Engineer: The target is an HD domain-containing protein from Pseudomonadota: MSLLAKLTDIYEGRATRAYGLTDVHQLAHALQSAELAAEAGESPALILAALLHDVGHMVHELGEDPARAGVDDRHEDLGADWLAQHFPRQVSEPVRLHVAAKRYLCATEPGYTELLSEDSIRSLALQGGPMSAEECTDFRTRPFVEEALRLRRYDDAAKDPNRQTRRFGEFMAAYGALFLRIAAPPLAV

The starting antibody Fv, numbered sequentially along each chain, is: VH: EVQLQQPGPVLVKPGASVRMSCKASGYTYTFSYTNWVKQSHGKSLEWIGIINPNQPRAKYNQKFKGKATLTVDTSSSTAYMELNSLTSEDSAVYYCTRHPFGFGPYQEPYYWGQGTSVTVSS VL: DVVLTQTPLSLPVNIGDQASISCKSTKSLVNVAGYTWLDWYLQKPGQSPQLLIYLVSKLASGVPDRFSGSGSGTDFTLKISRVEAEDLGVYYCFQQGVPQTFGSGTKLEIK

Folding the sequences together gives this model.
Amino acid sequence: MSLLAKLTDIYEGRATRAYGLTDVHQLAHALQSAELAAEAGESPALILAALLHDVGHMVHELGEDPARAGVDDRHEDLGADWLAQHFPRQVSEPVRLHVAAKRYLCATEPGYTELLSEDSIRSLALQGGPMSAEECTDFRTRPFVEEALRLRRYDDAAKDPNRQTRRFGEFMAAYGALFLRIAAPPLAV
Amino acid sequence: EVQLQQPGPVLVKPGASVRMSCKASGYTYTFSYTNWVKQSHGKSLEWIGIINPNQPRAKYNQKFKGKATLTVDTSSSTAYMELNSLTSEDSAVYYCTRHPFGFGPYQEPYYWGQGTSVTVSS
Amino acid sequence: DVVLTQTPLSLPVNIGDQASISCKSTKSLVNVAGYTWLDWYLQKPGQSPQLLIYLVSKLASGVPDRFSGSGSGTDFTLKISRVEAEDLGVYYCFQQGVPQTFGSGTKLEIK
Repeated sequence: MSLLAKLTDIYEGRATRAYGLTDVHQLAHALQSAELAAEAGESPALILAALLHDVGHMVHELGEDPARAGVDDRHEDLGADWLAQHFPRQVSEPVRLHVAAKRYLCATEPGYTELLSEDSIRSLALQGGPMSAEECTDFRTRPFVEEALRLRRYDDAAKDPNRQTRRFGEFMAAYGALFLRIAAPPLAV
Repeated sequence: EVQLQQPGPVLVKPGASVRMSCKASGYTYTFSYTNWVKQSHGKSLEWIGIINPNQPRAKYNQKFKGKATLTVDTSSSTAYMELNSLTSEDSAVYYCTRHPFGFGPYQEPYYWGQGTSVTVSS
Repeated sequence: DVVLTQTPLSLPVNIGDQASISCKSTKSLVNVAGYTWLDWYLQKPGQSPQLLIYLVSKLASGVPDRFSGSGSGTDFTLKISRVEAEDLGVYYCFQQGVPQTFGSGTKLEIK
């Protein structure tokens, strides 16, 4: 099965099964994150990173909402490792850093924590809370830190259950094809 | 180019309510956290509150809790503020402001409406 | 809550003068990473406020370099090296922590 078919099955096929509300929530969140990145004029790599940033939740066996069960599933590391097998670092590394970016913004931006969703606050505690000064210094030296900070903003804003978006396949055709060597559909004249 | 459109001046009677709009164009609303700011004549700016348009929740300056109600209509890219039980102390210019992420890095510009002047006449 | 106190409240000048405005905070505005979140706005007559300076000393886009900001912790200064007519208006310092607060304002006006 092609990588595109596997990703489509994960994101669109699984939403039609009895995975509960978390799987439906994850698809809508992924699509909104990608749409926000596209509307901001981000590169195809960062749009795809936004689309796939939570793929780590889909590739492990910890259950539908580990944070509510008191478990940090480290989905950003699992997801980034999986993405690195198929995509360049411009896609995988912002994903790896997007939880650290939340912790950094909580430590460094007045007002940021007050704007987080309840789910994001709950997971923040499990993930180590706001960064210390030493952690902030280390984070700022990481490659792709700016991309991760922007990705985090799209992640934070992608929480509207009624927002209309393109479908997963449309995003992959527009942006994923550049990395999968899949020909884009002909443009309508 | 982003523009925030606010209505022109309003004259209202004491005890009434007023609802004013802040409509964005040239910008997706889901990025745009909307702040509201009061400026009484000859006085400083006072922050009223902020509304997050996604799962809309408002945070208020304690001074304005019960006085102001912030809402959004994401389909029209419009934020609203309602002021109730108006008195002469509510006479002011009311600005809306937006930043794509509410606060934060200044790579993105702040946008300000032109303000709505509210006059409460006894 | 953070209170920002500006001095002077009124600053009469001639065109070409240097101008200096003080802002003092009741609490340090320095975060754990060492960034200081203090901004300056200008409100020209009949206009809405415009961002001039952010993070104490960084000029907003399109702001001329005759404007400068400095300060530390709780004490901040805005300077204009040579006042021009377009600089007249009310200057506010601002901090974005919740609740957000503005300074009392300093009116820059012609003598």

Analyst: All structures and binding effects here are computed, not measured.

Engineer: Does the heavy-chain G104L variant bind more tightly than the starting design?

Analyst: No, far less tightly, by prediction. The CDR-H3 glycine only grazes target E109 and R153, and with leucine there is no reliable pose. The loop may struggle to accommodate a side chain in this setting. The start remains the baseline.

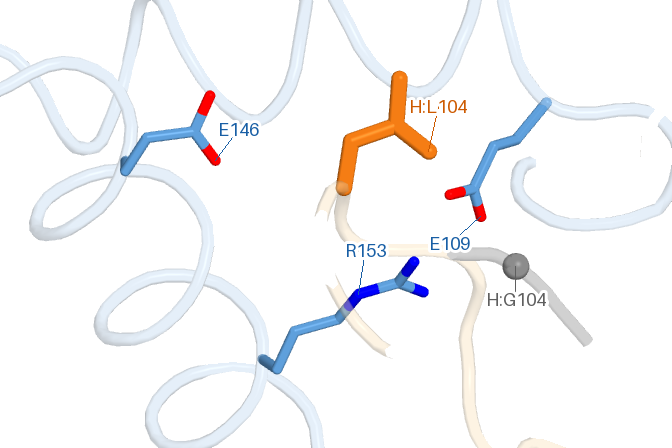
Heavy-chain G104L laid onto the starting pose near target E109, E146 and R153, with the old residue gray, the new orange and the target blue. These views use one predicted model apiece and draw its polar contacts as dashes; the text follows the consensus of the predictions, so the two can differ.

Engineer: Should heavy-chain G104L together with P105L be avoided?

Analyst: No, the pair boosts predicted binding and becomes the baseline. L104 only brushes target E109, as P105 did, but L105 packs against target L149. Heavy-chain F31 and N52 gain contacts, while light-chain N31 and Q96 lose some. Removing the rigid proline may let the loop accommodate L104, though P105L is untested alone.

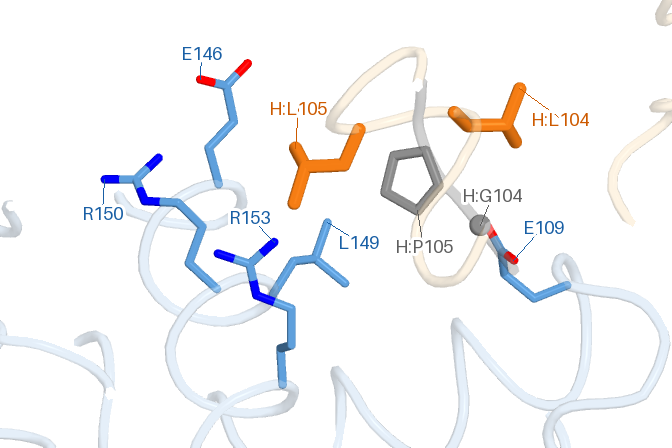
Heavy-chain G104L and P105L near target E109, E146, L149, R150 and R153.

Engineer: So if I introduce heavy-chain H99Q, does binding go down?

Analyst: No, it is predicted to go up, so Q99 stays. The CDR-H3 histidine has no steady target contact, whereas glutamine hydrogen-bonds to the backbone of target P110, probably helped by its flexible reach. Heavy-chain Y33 also gains a hydrogen bond to target E109, though heavy-chain F31 and N52 give up some contacts.

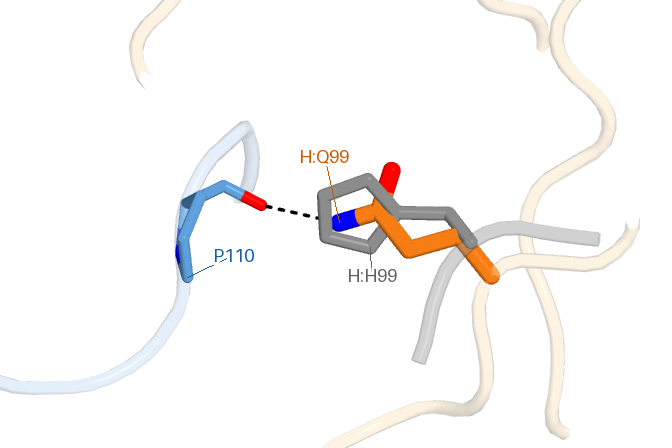
Heavy-chain H99Q beside target P110, with the old binder laid onto the new pose.

Engineer: Does heavy-chain F101P bind more tightly than the baseline?

Analyst: No, modelled binding is much weaker, so F101 stays. Its ring packs against target R153, while proline hardly reaches R153 or E109. Heavy-chain L104 also loses its packing on target R140 and E146, suggesting that proline distorts CDR-H3 as well.

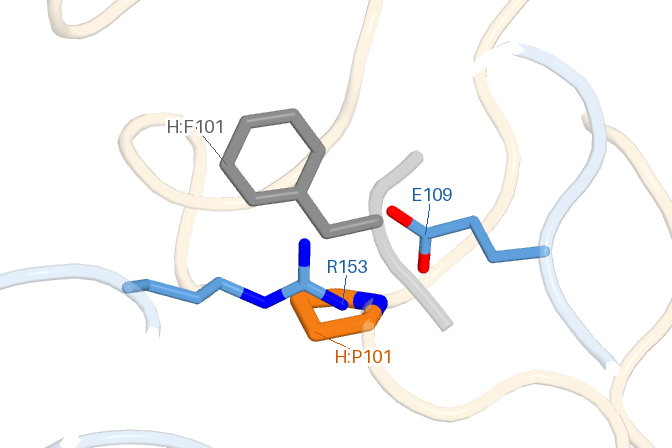
Heavy-chain F101P near target E109 and R153.

Engineer: Should heavy-chain N54L be avoided?

Analyst: No, it improves predicted binding and joins the baseline. In CDR-H2, asparagine packs on target A157, and leucine covers both A157 and R153. A nonpolar side chain plausibly suits the alanine and the hydrocarbon stem of the arginine.

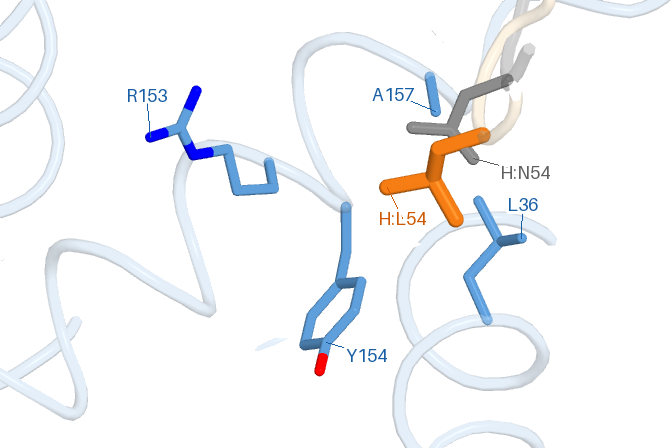
Heavy-chain N54L near target L36, R153, Y154 and A157.

Engineer: If I introduce heavy-chain I50P, R57Q and L104I, does binding go down?

Analyst: Yes, it drops sharply in the prediction, and the baseline stands. In CDR-H2, I50 and R57 both pack on target L115, with R57 also hydrogen-bonding to its backbone; neither replacement holds a steady contact. L104 packs on target R140, V145 and E146 and makes a backbone hydrogen bond to target Y104, whereas isoleucine only skims Y104 and R140. The Q99 hydrogen bond goes too. No single edit can take the blame.

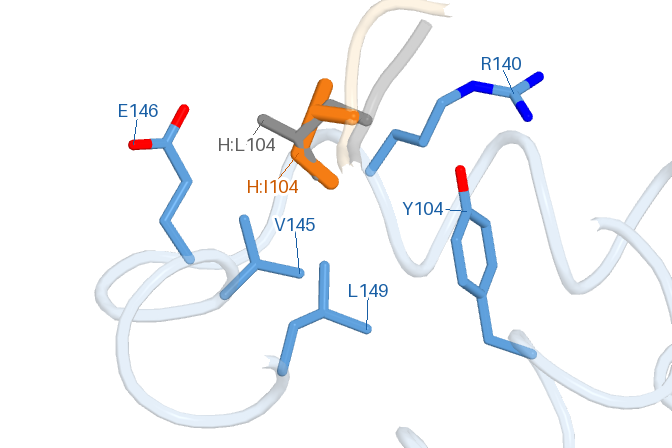
Heavy-chain L104I near target Y104, R140, V145, E146 and L149.

Engineer: Does the heavy-chain Q99W and L104Q variant bind more tightly?

Analyst: No, it is expected to bind far less tightly, so neither edit is kept. W99 packs on target P110 but lacks glutamine's hydrogen bond. Polar Q104 leaves the patch around target V145 for T108 and E109. Either change could be responsible.

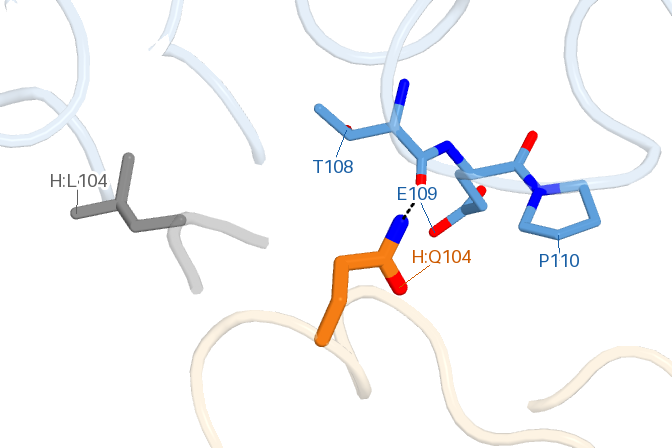
Heavy-chain L104Q near target T108, E109 and P110, with the old binder laid onto the new pose.

Engineer: Should heavy-chain Y33W be avoided?

Analyst: Yes, predicted binding falls steeply, and Y33 stays. This CDR-H1 tyrosine hydrogen-bonds to target E109 and packs on E109 and L115. Tryptophan yields no dependable pose, perhaps because it is bulkier and lacks the hydroxyl.

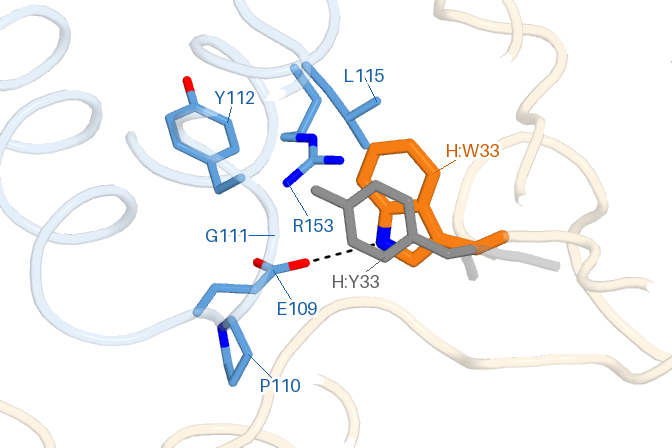
Heavy-chain Y33W near target E109, P110, G111, Y112, L115 and R153.

Engineer: So if I introduce heavy-chain T30I, does binding go down?

Analyst: No, it holds about steady in the prediction. The CDR-H1 threonine has no lasting contact, and isoleucine packs on target A40, apparently too peripheral a gain to matter. The baseline keeps T30.

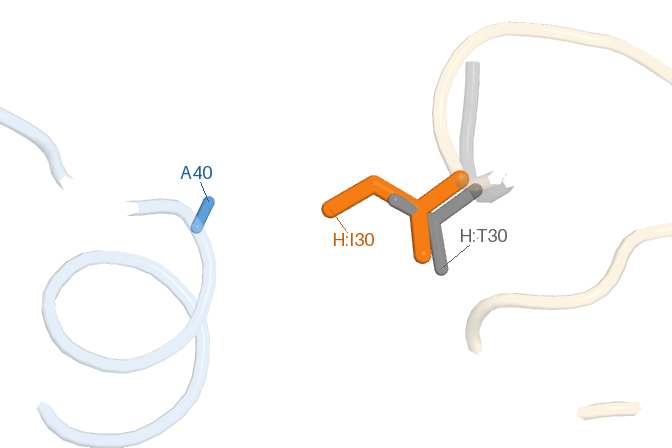
Heavy-chain T30I beside target A40.

Engineer: Does heavy-chain F103W bind more tightly than the baseline?

Analyst: No, about as tightly, as modelled. Phenylalanine in CDR-H3 packs on target R150, and tryptophan extends to L149 too. The larger ring seems to fit without adding much, so F103 stays.

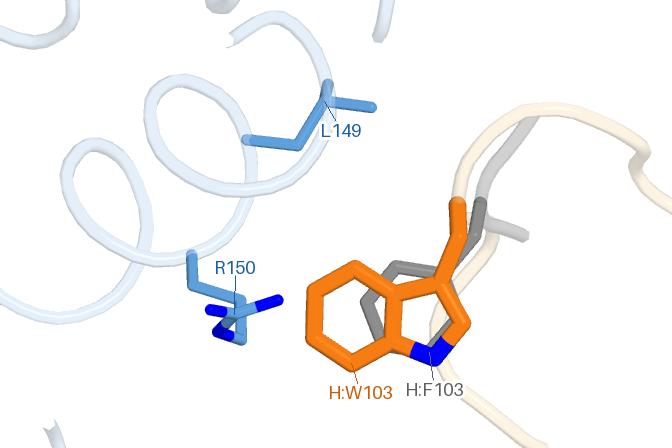
Heavy-chain F103W near target L149 and R150.

Engineer: Should heavy-chain L54F with light-chain V98A be avoided?

Analyst: Yes, computed binding drops, and the baseline stands. F54 keeps target A157 but trades R153 for L36, and heavy-chain F31 loses target Y154. In CDR-L3, valine packs on target E114, which the shorter alanine scarcely reaches. The cost could come from either chain.

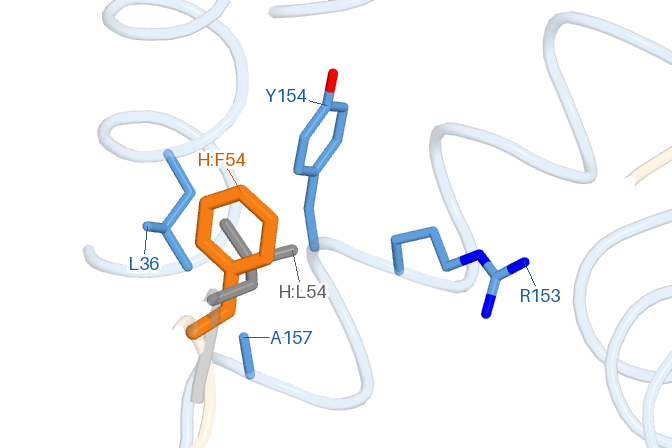
Heavy-chain L54F near target L36, R153, Y154 and A157.

Engineer: If I introduce heavy-chain N52Q and P56R with light-chain W37F, does binding go down?

Analyst: No, it is predicted to rise, and all three enter the baseline. In CDR-H2, P56 has no steady contact, while R56 forms a salt bridge with target D160, despite lying near positively charged R163. Heavy-chain Q55 and R57 gain contacts with target D156, though R57 stops packing on L115. Position 52 only grazes target L115 either way, and in CDR-L1, F37 packs on target P110 as tryptophan did. The salt bridge is a plausible contributor, but no variant isolates it.

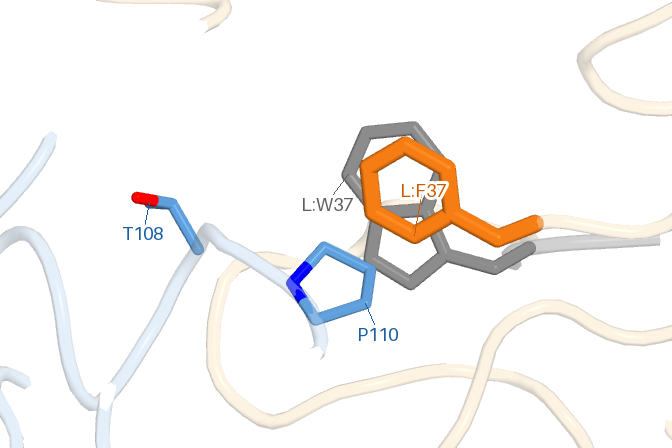
Light-chain W37F near target T108 and P110.

Engineer: Does heavy-chain Y106Q bind more tightly than the baseline?

Analyst: No, predicted binding is about equal, so Y106 stays. This CDR-H3 tyrosine hydrogen-bonds to target T108 and packs on T108 and E109; glutamine makes no steady contact, and the R56 salt bridge also disappears. Light-chain F37 picks up T108, but the contacts don't fully explain the tolerance.

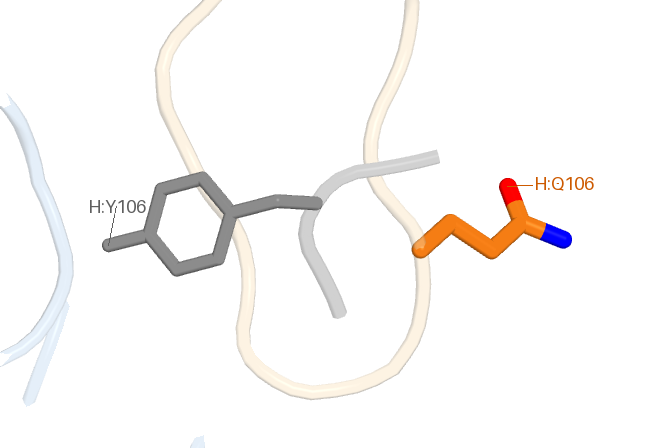
Heavy-chain Y106Q, with the old binder laid onto the new pose and no target residue close enough to draw.

Engineer: Should heavy-chain Y33D, L54W and F101Y together be avoided?

Analyst: Yes, predicted binding drops heavily, with no reliable pose, and the baseline stands. Y33 holds target E109 and L115, L54 covers R153, Y154 and A157, and F101 rests on R153. Aspartate might repel E109 and tryptophan might crowd its site, but the effects can't be separated.

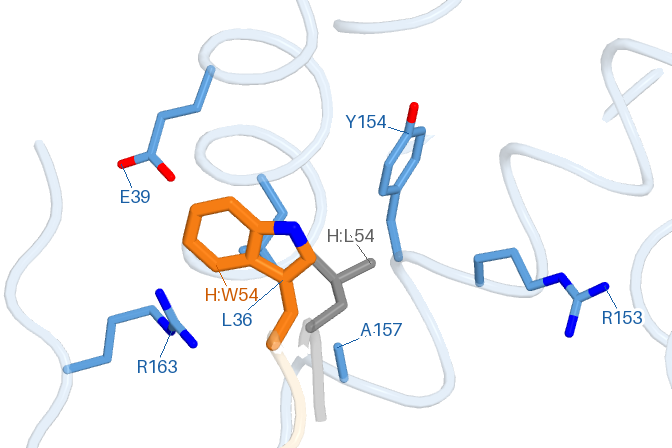
Heavy-chain L54W laid onto the baseline pose near target L36, E39, R153, Y154, A157 and R163.

Engineer: So if I introduce heavy-chain F103Y and L104K, does binding go down?

Analyst: No, modelled binding holds roughly steady, and the baseline is unchanged. F103 packs on target L149, L104 packs on R140, V145, E146 and L149, and both make backbone hydrogen bonds to the target. Neither replacement keeps a steady contact, while heavy-chain F101 gains target E109. The contacts don't account for so little change.

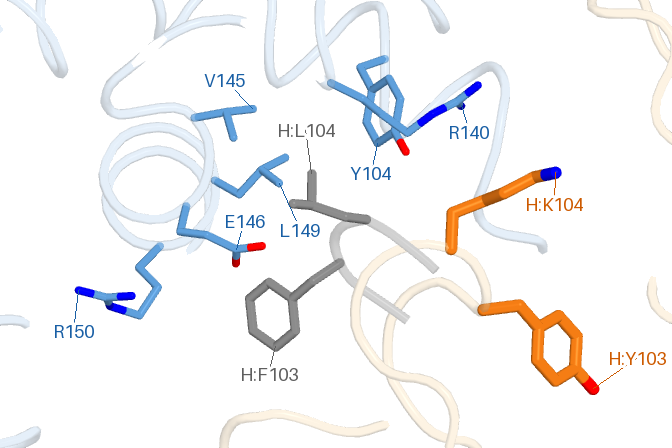
Heavy-chain F103Y and L104K near target Y104, R140, V145, E146, L149 and R150.

Engineer: Which design comes out best?

Analyst: The one with heavy-chain N52Q, N54L, P56R, H99Q, G104L and P105L plus light-chain W37F, predicted to bind far better than the start: VH: EVQLQQPGPVLVKPGASVRMSCKASGYTYTFSYTNWVKQSHGKSLEWIGIIQPLQRRAKYNQKFKGKATLTVDTSSSTAYMELNSLTSEDSAVYYCTRQPFGFLLYQEPYYWGQGTSVTVSS VL: DVVLTQTPLSLPVNIGDQASISCKSTKSLVNVAGYTFLDWYLQKPGQSPQLLIYLVSKLASGVPDRFSGSGSGTDFTLKISRVEAEDLGVYYCFQQGVPQTFGSGTKLEIK

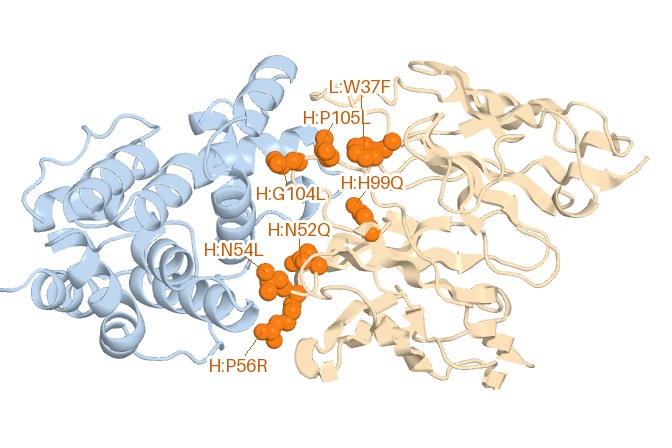
The whole final complex, with the target pale blue, the binder pale orange and the changed side chains as orange spheres.

Engineer: What does this target want from a binder?

Analyst: The predictions favor heavy-chain tyrosine at 33 for target E109 and L115, glutamine at 99 for the P110 backbone, phenylalanine at 101 against R153, and leucine at 54 over R153, Y154 and A157. Leucines at heavy-chain 104 and 105 help as a pair, and arginine at 56 facing target D160 has support only within a combined edit. Heavy-chain I50 and R57 hold target L115, while the light chain covers A107, T108, P110 and E114.

They disfavor heavy-chain Y33W, F101P, and G104L while P105 remains. Larger rings at 54 appear only in combinations that fare worse, so they merit caution. Heavy-chain 30, 103 and 106 tolerate the replacements tried, and even 104 accepts lysine alongside F103Y, so a visible contact is not always a necessary one.